Binder variants against a TNT domain-containing protein

Target, a TNT domain-containing protein from Bacilli: MKAGQVIDRYGDPFGKFTSPVENGKILEYDTRGLPYPESVKPYYQYKVMKDINLENVKEAFGKLDMGAQRKLLESMKDYKFTFEDIASPQQGKIAEVFGAGGGSQIQLGTVVDWYEKLGLLKEVK

Starting minibinder: GRKLSRAERRENRRIHREILRRLSRAFNEFSREFKEEVAKEGLSPEERRRKRIRAQNKLKEELVKEFTEKYPEHVSRLTVNQFVDEYFVLMN

Predicted structure:
């Protein structure tokens, strides 16, 4: 993911599933393959603040205070993800089993909240 | 991409409902069994929270594998992973 890219999500920042917002185009809800109606979760957009790669992830980790570093390392153990996972979000198409499907998704390596704390994402109002 | 036939759309809806039903059973069974297990162990709230996270993540991984193997022409690991994970987020 590159600096300046915009992604969106239905749900609070404690989830990792997002969709790209390309040229201001917001994907229709029923293409997103979510197990709940649109009305259940709030909508958010996020801007990529720095290229998301291993070098920048490790640098951002190093800038966290010691308490935040410890909590991220605990989360990595509890939820089984790595710095490499944070650095390489996965993109794919939503299966047509889950409603209309066919929308692009971006699966983050961890929840949006950690990307915000690392300074890699920032909410766009 | 080719448009889906009516029969294909009906099959997709059937699979969608089966996945939801299986997830509901998995979540309810997990919640009951986990509560019984930790009641015997005297864990601190933090130890219980961490244990629940690890156990639930293992269950989610097993379900993703199960659905991917059962419906290989309809879902992939990546696409069903979102559905499973967001279901558990909703229910927790």
């Amino acid at each position: 993911m590159k600096a300046g890219q915009v992604i969106d999500r239905y749900g609070d920042p404690f989830g990792k599933f997002t969709s790209p917002v390309e040229n201001g185009k917001i994907l229709e809800y029923d293409t997103r393959g979510l197990p709940y109606p649109e009305s259940v979760k709030p909508y958010y957009q996020y801007k990529v603040m720095k290229d998301i790669n291993l070098e920048n992830v490790k640098e951002a980790f190093g800038k966290l205070d010691m308490g935040a570093q410890r909590k991220l390392l605990e989360s990595m153990k509890d939820y089984k993800f790595t710095f490499e996972d944070i650095a390489s979000p996965q993109q794919g198409k939503i299966a047509e089993v889950f409603g209309a499907g066919g929308g692009s998704q971006i699966q983050l390596g961890t929840v949006v909240d950690w990307y915000e704390k690392l300074g890699l994402l920032k909410e766009v109002k | 991409g080719r448009k889906l036939s009516r029969a294909e759309r009906r099959e997709n809806r059937r699979i969608h409902r089966e996945i939801l039903r299986r997830l509901s059973r998995a979540f309810n069974e997990f919640s009951r069994e986990f509560k019984e297990e930790v009641a015997k162990e005297g864990l601190s709230p933090e130890e219980r929270r961490r244990k629940r996270i690890r156990a639930q993540n293992k269950l989610k991984e097993e379900l993703v594998k199960e659905f991917t193997e059962k419906y290989p022409e309809h879902v992939s690991r990546l696409t069903v992973n979102q559905f499973v994970d967001e279901y558990f987020v909703l229910m927790n």

Every structure and outcome here is a computed view of the interface, and none is a laboratory measurement.

1. What does T79S do in binder helix 3, where the threonine rests against target I94? Prediction: Affinity is expected to increase greatly, and this candidate becomes the reference, on which later mutations are made. S79 keeps target I94 and adds A95. Binder V75 also reaches target A95, and binder L78 meets target Q90 and Q105, though binder Q82 loses a hydrogen bond to the target G33 backbone. Removing a methyl group may let the helix sit closer.

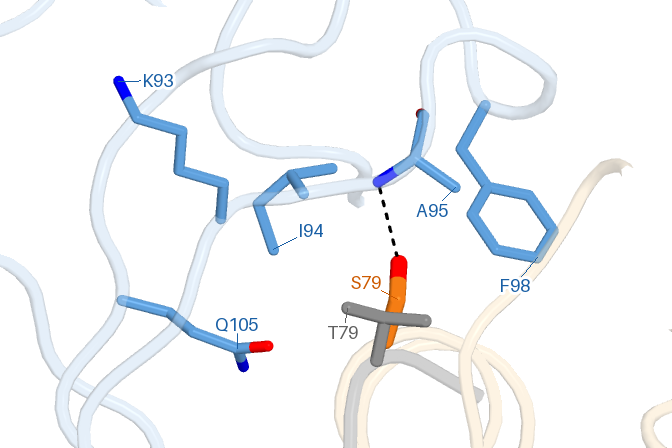
T79S, with the old side chain gray, the new one orange, and target residues including I94 and A95 blue. Throughout, dashed lines are the polar contacts of just the one model drawn; the text follows the consensus of the predictions, so the two can differ.

2. Binder R49, in helix 2, only grazes target Y79, so what follows from R49Y? Prediction: Expected binding is about the same, and the reference stays. The tyrosine also just skims Y79, probably too lightly to matter.

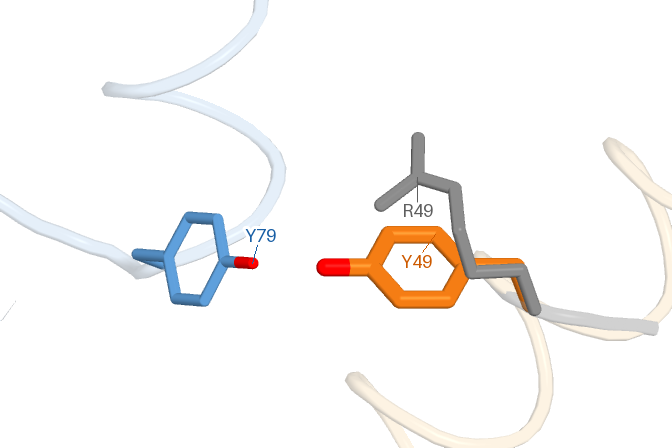
R49Y beside target Y79.

3. How does F83E fare in helix 3, where the binder's ring lies against target L34, P35 and F98? Prediction: Modelled affinity holds level, and the mutation is not kept. Glutamate retains only F98, and some neighboring contacts lapse. Despite its hydrophobic partners, the ring appears dispensable.

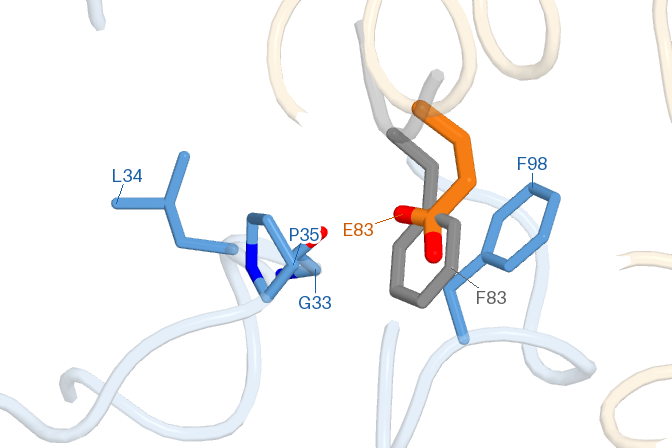
F83E with target L34, P35 and F98.

4. What about K58D, at a helix 2 position with no lasting target contact? Prediction: There is no clear predicted gain or loss, so the reference stands. D58 forms a salt bridge with target K80, but the cost of drawing both charges away from water may cancel the benefit.

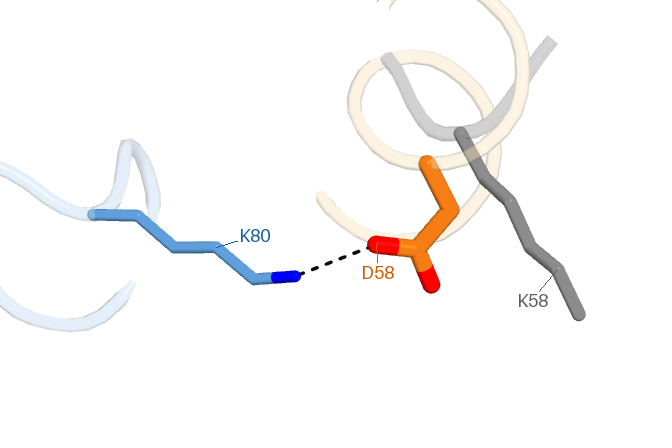
K58D near target K80.

5. Binder Y87 in helix 3 leans on target P35; what happens with Y87K? Prediction: Computed binding hardly moves, and Y87 stays. Lysine still touches P35, suggesting that its long carbon chain can stand in for the ring.

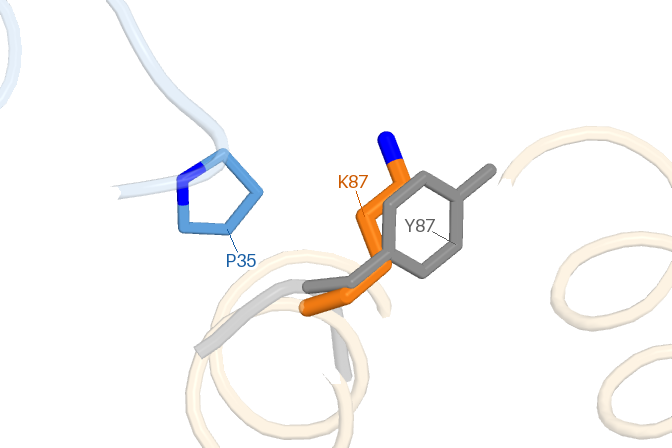
Y87K next to target P35.

6. What comes of pairing I15V in helix 1 with D85T in helix 3, where the original residues touch target V97 and F17, respectively? Prediction: The pair is expected to hurt binding and is dropped. Both contacts persist, but binder S79 leaves target A95, and binder Q82 loses its hydrogen bond to target Q105. This candidate alone cannot show which mutation is responsible.

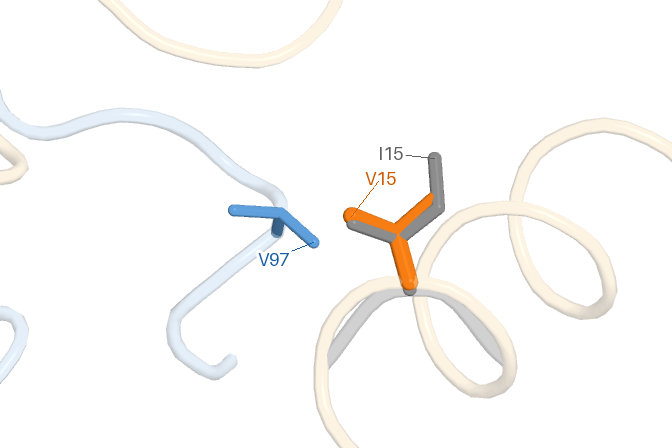
I15V with target V97.

7. In helix 3, binder F83 touches target L34, P35 and F98, while binder E86 forms a salt bridge with target R9, hydrogen-bonds to Y36 and lies against F17 and L34 through Y36. What do F83H and E86D do together? Prediction: They bring a large predicted loss, and neither is kept. H83 retains target P35 and F98, but D86 keeps only P35. Since F83E is tolerated, the likelier cause is that aspartate is too short to reach target R9 and Y36, though neither mutation is tested alone.

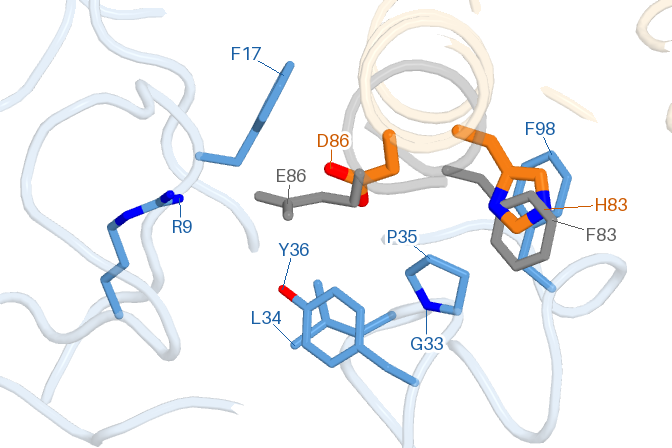
F83H and E86D among target R9, L34, P35, Y36 and F98.

8. Binder Q82 in helix 3 touches target F17 and L34 and hydrogen-bonds to target Q105 and the R32 backbone. What is the effect of Q82F? Prediction: It is predicted to diminish binding sharply, so Q82 remains. The ring contacts target F17, I94 and Q105 but cannot make either hydrogen bond, and binder loop residues H74 and V75 lose target V97. Missing polar anchors and added bulk probably both contribute.

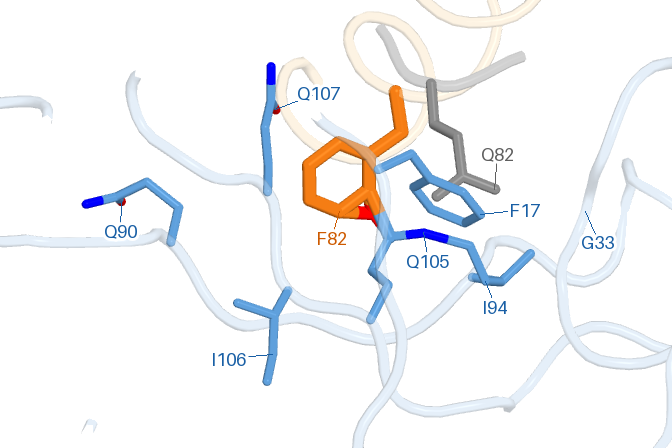
Q82F amid target F17, I94 and Q105.

9. Binder N12 in helix 1 meets target E96 and V97, and binder V80 in helix 3 meets target F98. How does a candidate with N12S and V80N compare? Prediction: Computed affinity decreases, and the reference is retained. S12 keeps only target V97, while N80 scarcely reaches F98. Either mutation could loosen the hold on this target loop.

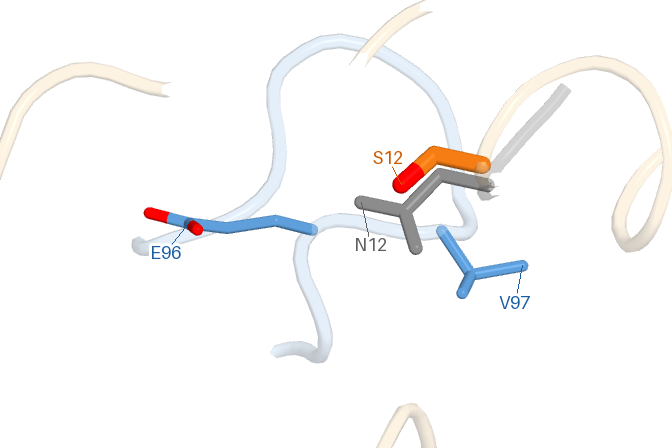
N12S with target E96 and V97.

10. What if E86R replaces the helix 3 glutamate that pairs with target R9 and hydrogen-bonds to Y36? Prediction: Modelled affinity decreases steeply, and the candidate is set aside. Arginine preserves the packing and the Y36 bond, and even adds a hydrogen bond to the target Y10 backbone. However, it puts a positive charge beside R9, and trading attraction for repulsion likely outweighs the extra bond.

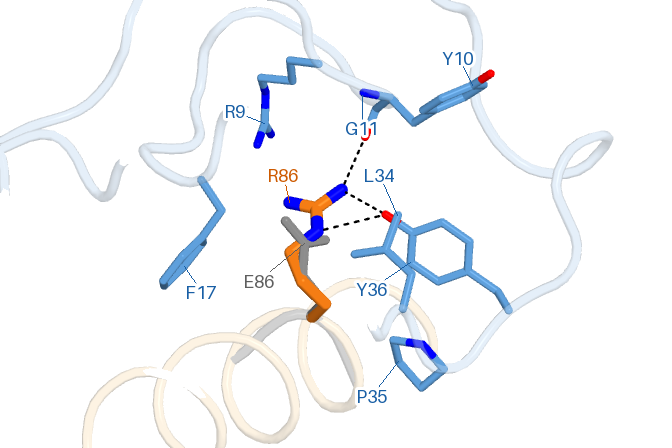
E86R with target R9, Y10 and Y36.

11. How does E86Y fare, putting a neutral aromatic in place of that same partner of target R9? Prediction: It is expected to hurt binding badly and is not adopted. Tyrosine still covers target F17, L34, P35 and Y36, but the salt bridge and the Y36 hydrogen bond are gone. Packing alone seems insufficient here, even without charge repulsion.

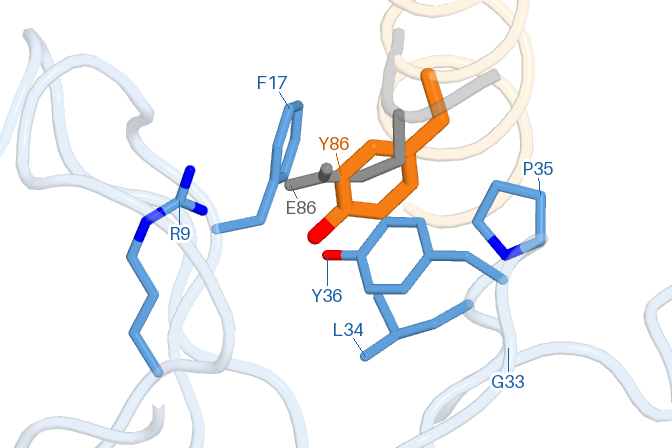
E86Y with target R9, F17, P35 and Y36.

12. And E86I, which swaps the glutamate facing target R9 and Y36 for a branched hydrophobic residue? Prediction: The predicted loss is large, so E86 stays. Isoleucine touches only target F17 and P35, and binder Q82 and F83 both lose target L34. It apparently supplies neither the charge nor the reach that this site favors.

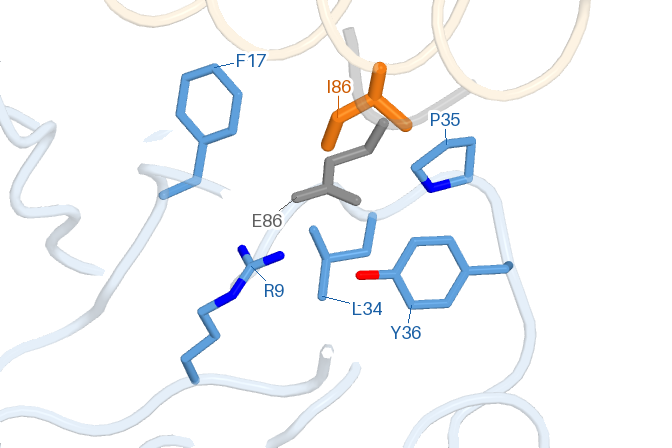
E86I near target R9, F17 and P35.

13. What does Q82M do in helix 3, where the glutamine hydrogen-bonds to target Q105 and the R32 backbone? Prediction: It is predicted to diminish binding, and the reference stands. Methionine lies against target F17, G33, I94 and Q105 without either bond. Its flexibility may explain why it costs less than phenylalanine, but both results point to the value of the amide.

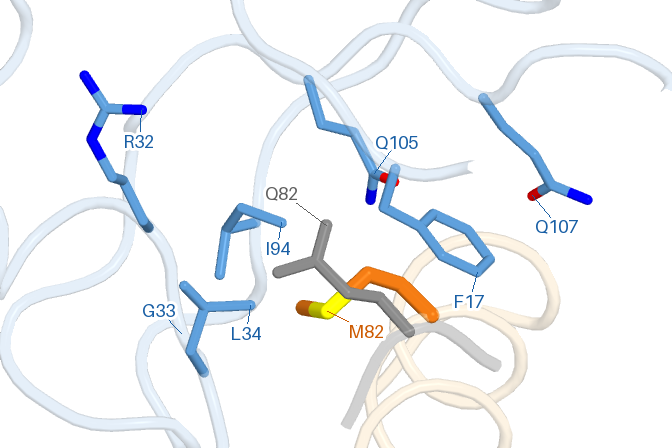
Q82M with target F17, R32, I94 and Q105.

14. What happens with I15V alone, shortening the helix 1 residue that sits against target V97? Prediction: Expected affinity decreases greatly, and I15 is kept. Valine still touches V97, while binder V75 loses target A95 and binder L78 loses target Q90. A shift in seating is possible, but the contacts do not explain why this candidate fares worse than the one that also carries D85T.

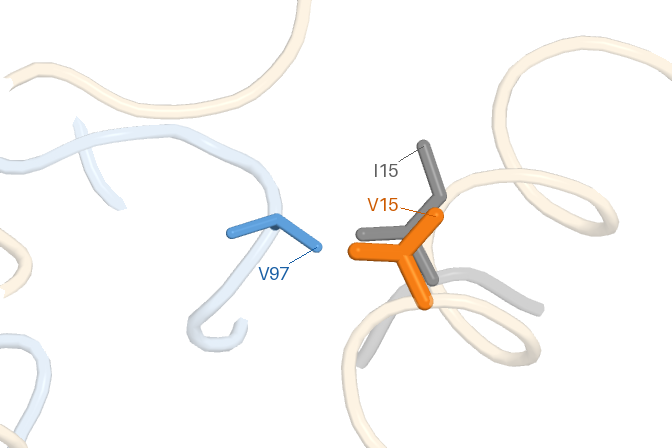
I15V beside target V97.

15. Binder H16 in helix 1 touches target V97 and F98 and hydrogen-bonds to the V97 backbone, while binder E86 engages target R9 and Y36. What follows from H16F with E86L? Prediction: The result is a predicted loss, and both are discarded. F16 keeps the packing without the hydrogen bond, and L86 touches only target F17 and P35. The missing salt bridge is a plausible cause, though it is unclear why the loss is milder than in other candidates lacking E86.

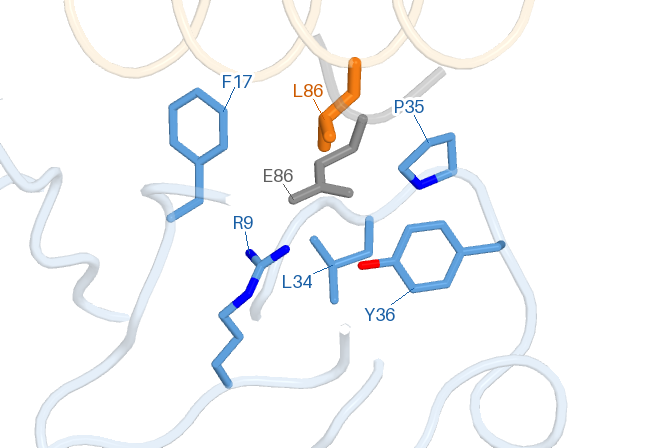
E86L with target R9, F17, P35 and Y36.

16. Binder N57 in helix 2 only brushes target Y79, as binder V89 in helix 3 does target K41. What do N57T and V89L bring? Prediction: Together they are predicted to boost binding strongly, and this candidate, which retains S79, becomes the reference. T57 settles against target Y79 and K80, and L89 reaches target F14. Binder R50 and I53 also gain packing against target D78. Closer contact at either site could be responsible, so neither mutation can take sole credit.

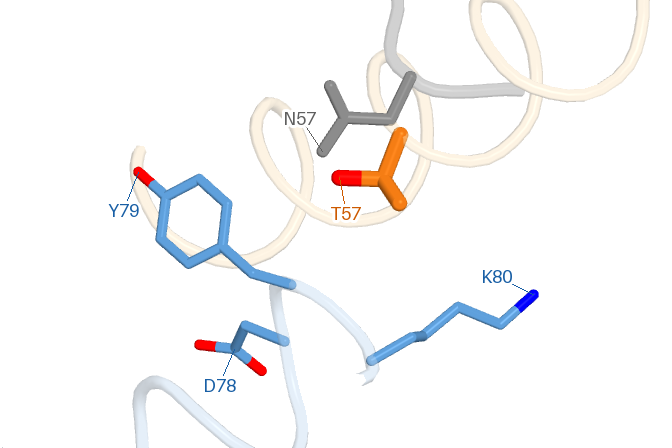
N57T with target D78, Y79 and K80.

17. In this reference, binder H16 touches target F98 and hydrogen-bonds to the V97 backbone, and binder Y87 rests on target P35. What results from H16F with Y87F? Prediction: Modelled binding is essentially unchanged, and neither is carried forward. F16 contacts target V97 and F98, and F87 keeps P35. Hydrophobic contact may offset the lost hydrogen bond, and the tyrosine hydroxyl seems unnecessary, although opposing effects could be hidden in the pair.

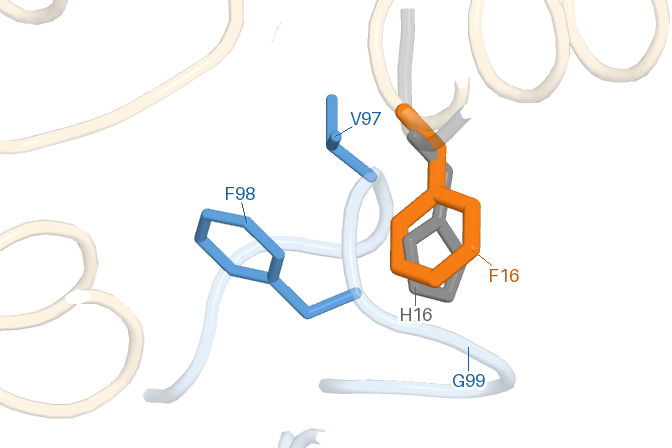
H16F beside target V97, F98 and G99.

18. How does D85T fare on its own, where the helix 3 aspartate lies against target F17? Prediction: It is expected to hurt binding, so D85 remains. Threonine keeps the F17 contact, but binder L89, a turn along the helix, loses target F14. The branched side chain may disturb the local fit, though the contacts leave the cause uncertain.

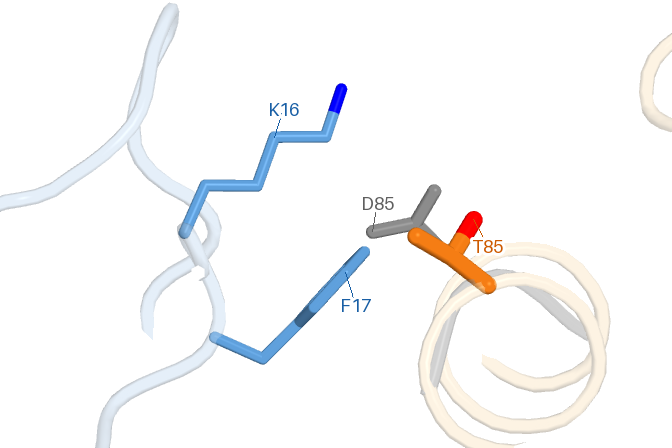
D85T near target K16 and F17.

19. Binder N81 in helix 3 hydrogen-bonds to target Q107; what does N81A do? Prediction: Computed affinity increases, and this candidate becomes the reference. Alanine gives up that bond and touches target F17. Binder L78 gains contact with target Q91 and a hydrogen bond from its own backbone to target Q105, while binder E86 loses target F17 and binder L89 loses target F14. A small, helix-favoring residue may let the start of the helix nestle closer.

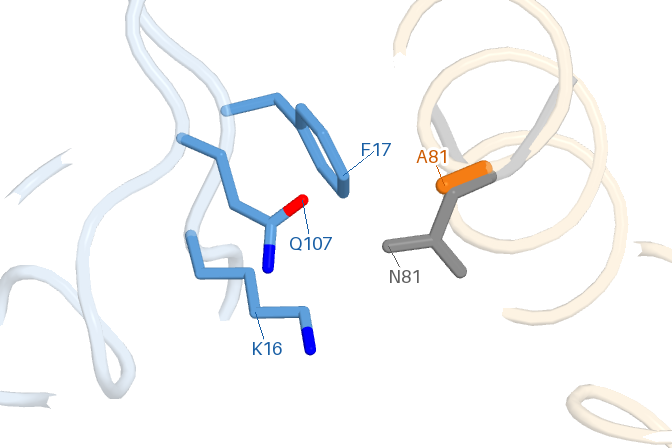
N81A with target K16, F17 and Q107.

The best design overall carries N57T, T79S, N81A and V89L, with a confidently modelled interface and a large predicted gain over the start: GRKLSRAERRENRRIHREILRRLSRAFNEFSREFKEEVAKEGLSPEERRRKRIRAQTKLKEELVKEFTEKYPEHVSRLSVAQFVDEYFLLMN

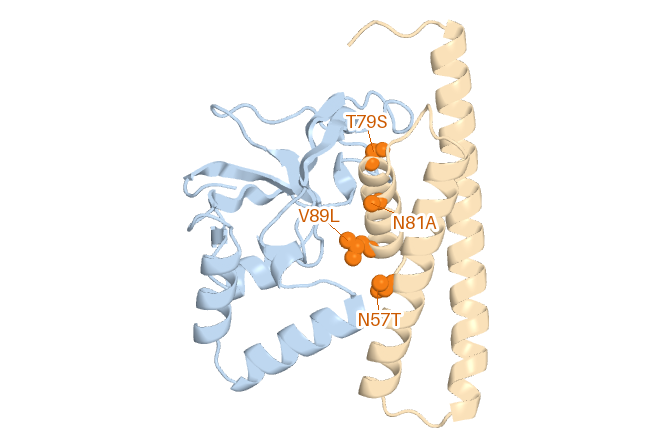
The final complex, with the target pale blue, the binder pale orange and the side chains that differ from the start as orange spheres.

The predictions favor a binder whose helix 3 carries specific polar anchors. Position 86 needs glutamate, with the charge and length to engage target R9 and Y36, and position 82 needs glutamine to hydrogen-bond to target Q105 and the R32 backbone. Nearby, small residues are preferred: serine at 79 against target I94 and A95, and alanine at 81 against target F17. The target loop bearing V97 and F98 is covered by binder N12, I15, H16, I19, V75 and V80, with isoleucine clearly preferred to valine at 15. In helix 2, binder R50 and R54 pair with target D78, and binder T57, against target Y79 and K80, is favored together with binder L89.

The same predictions argue against reversing or removing the charge at binder position 86, placing hydrophobic residues at 82, and using I15V, D85T, N12S with V80N, or F83H with E86D. Binder positions 49, 58, 83 and 87 tolerate the single mutations tried. An added contact, even a salt bridge, does not by itself promise a predicted gain.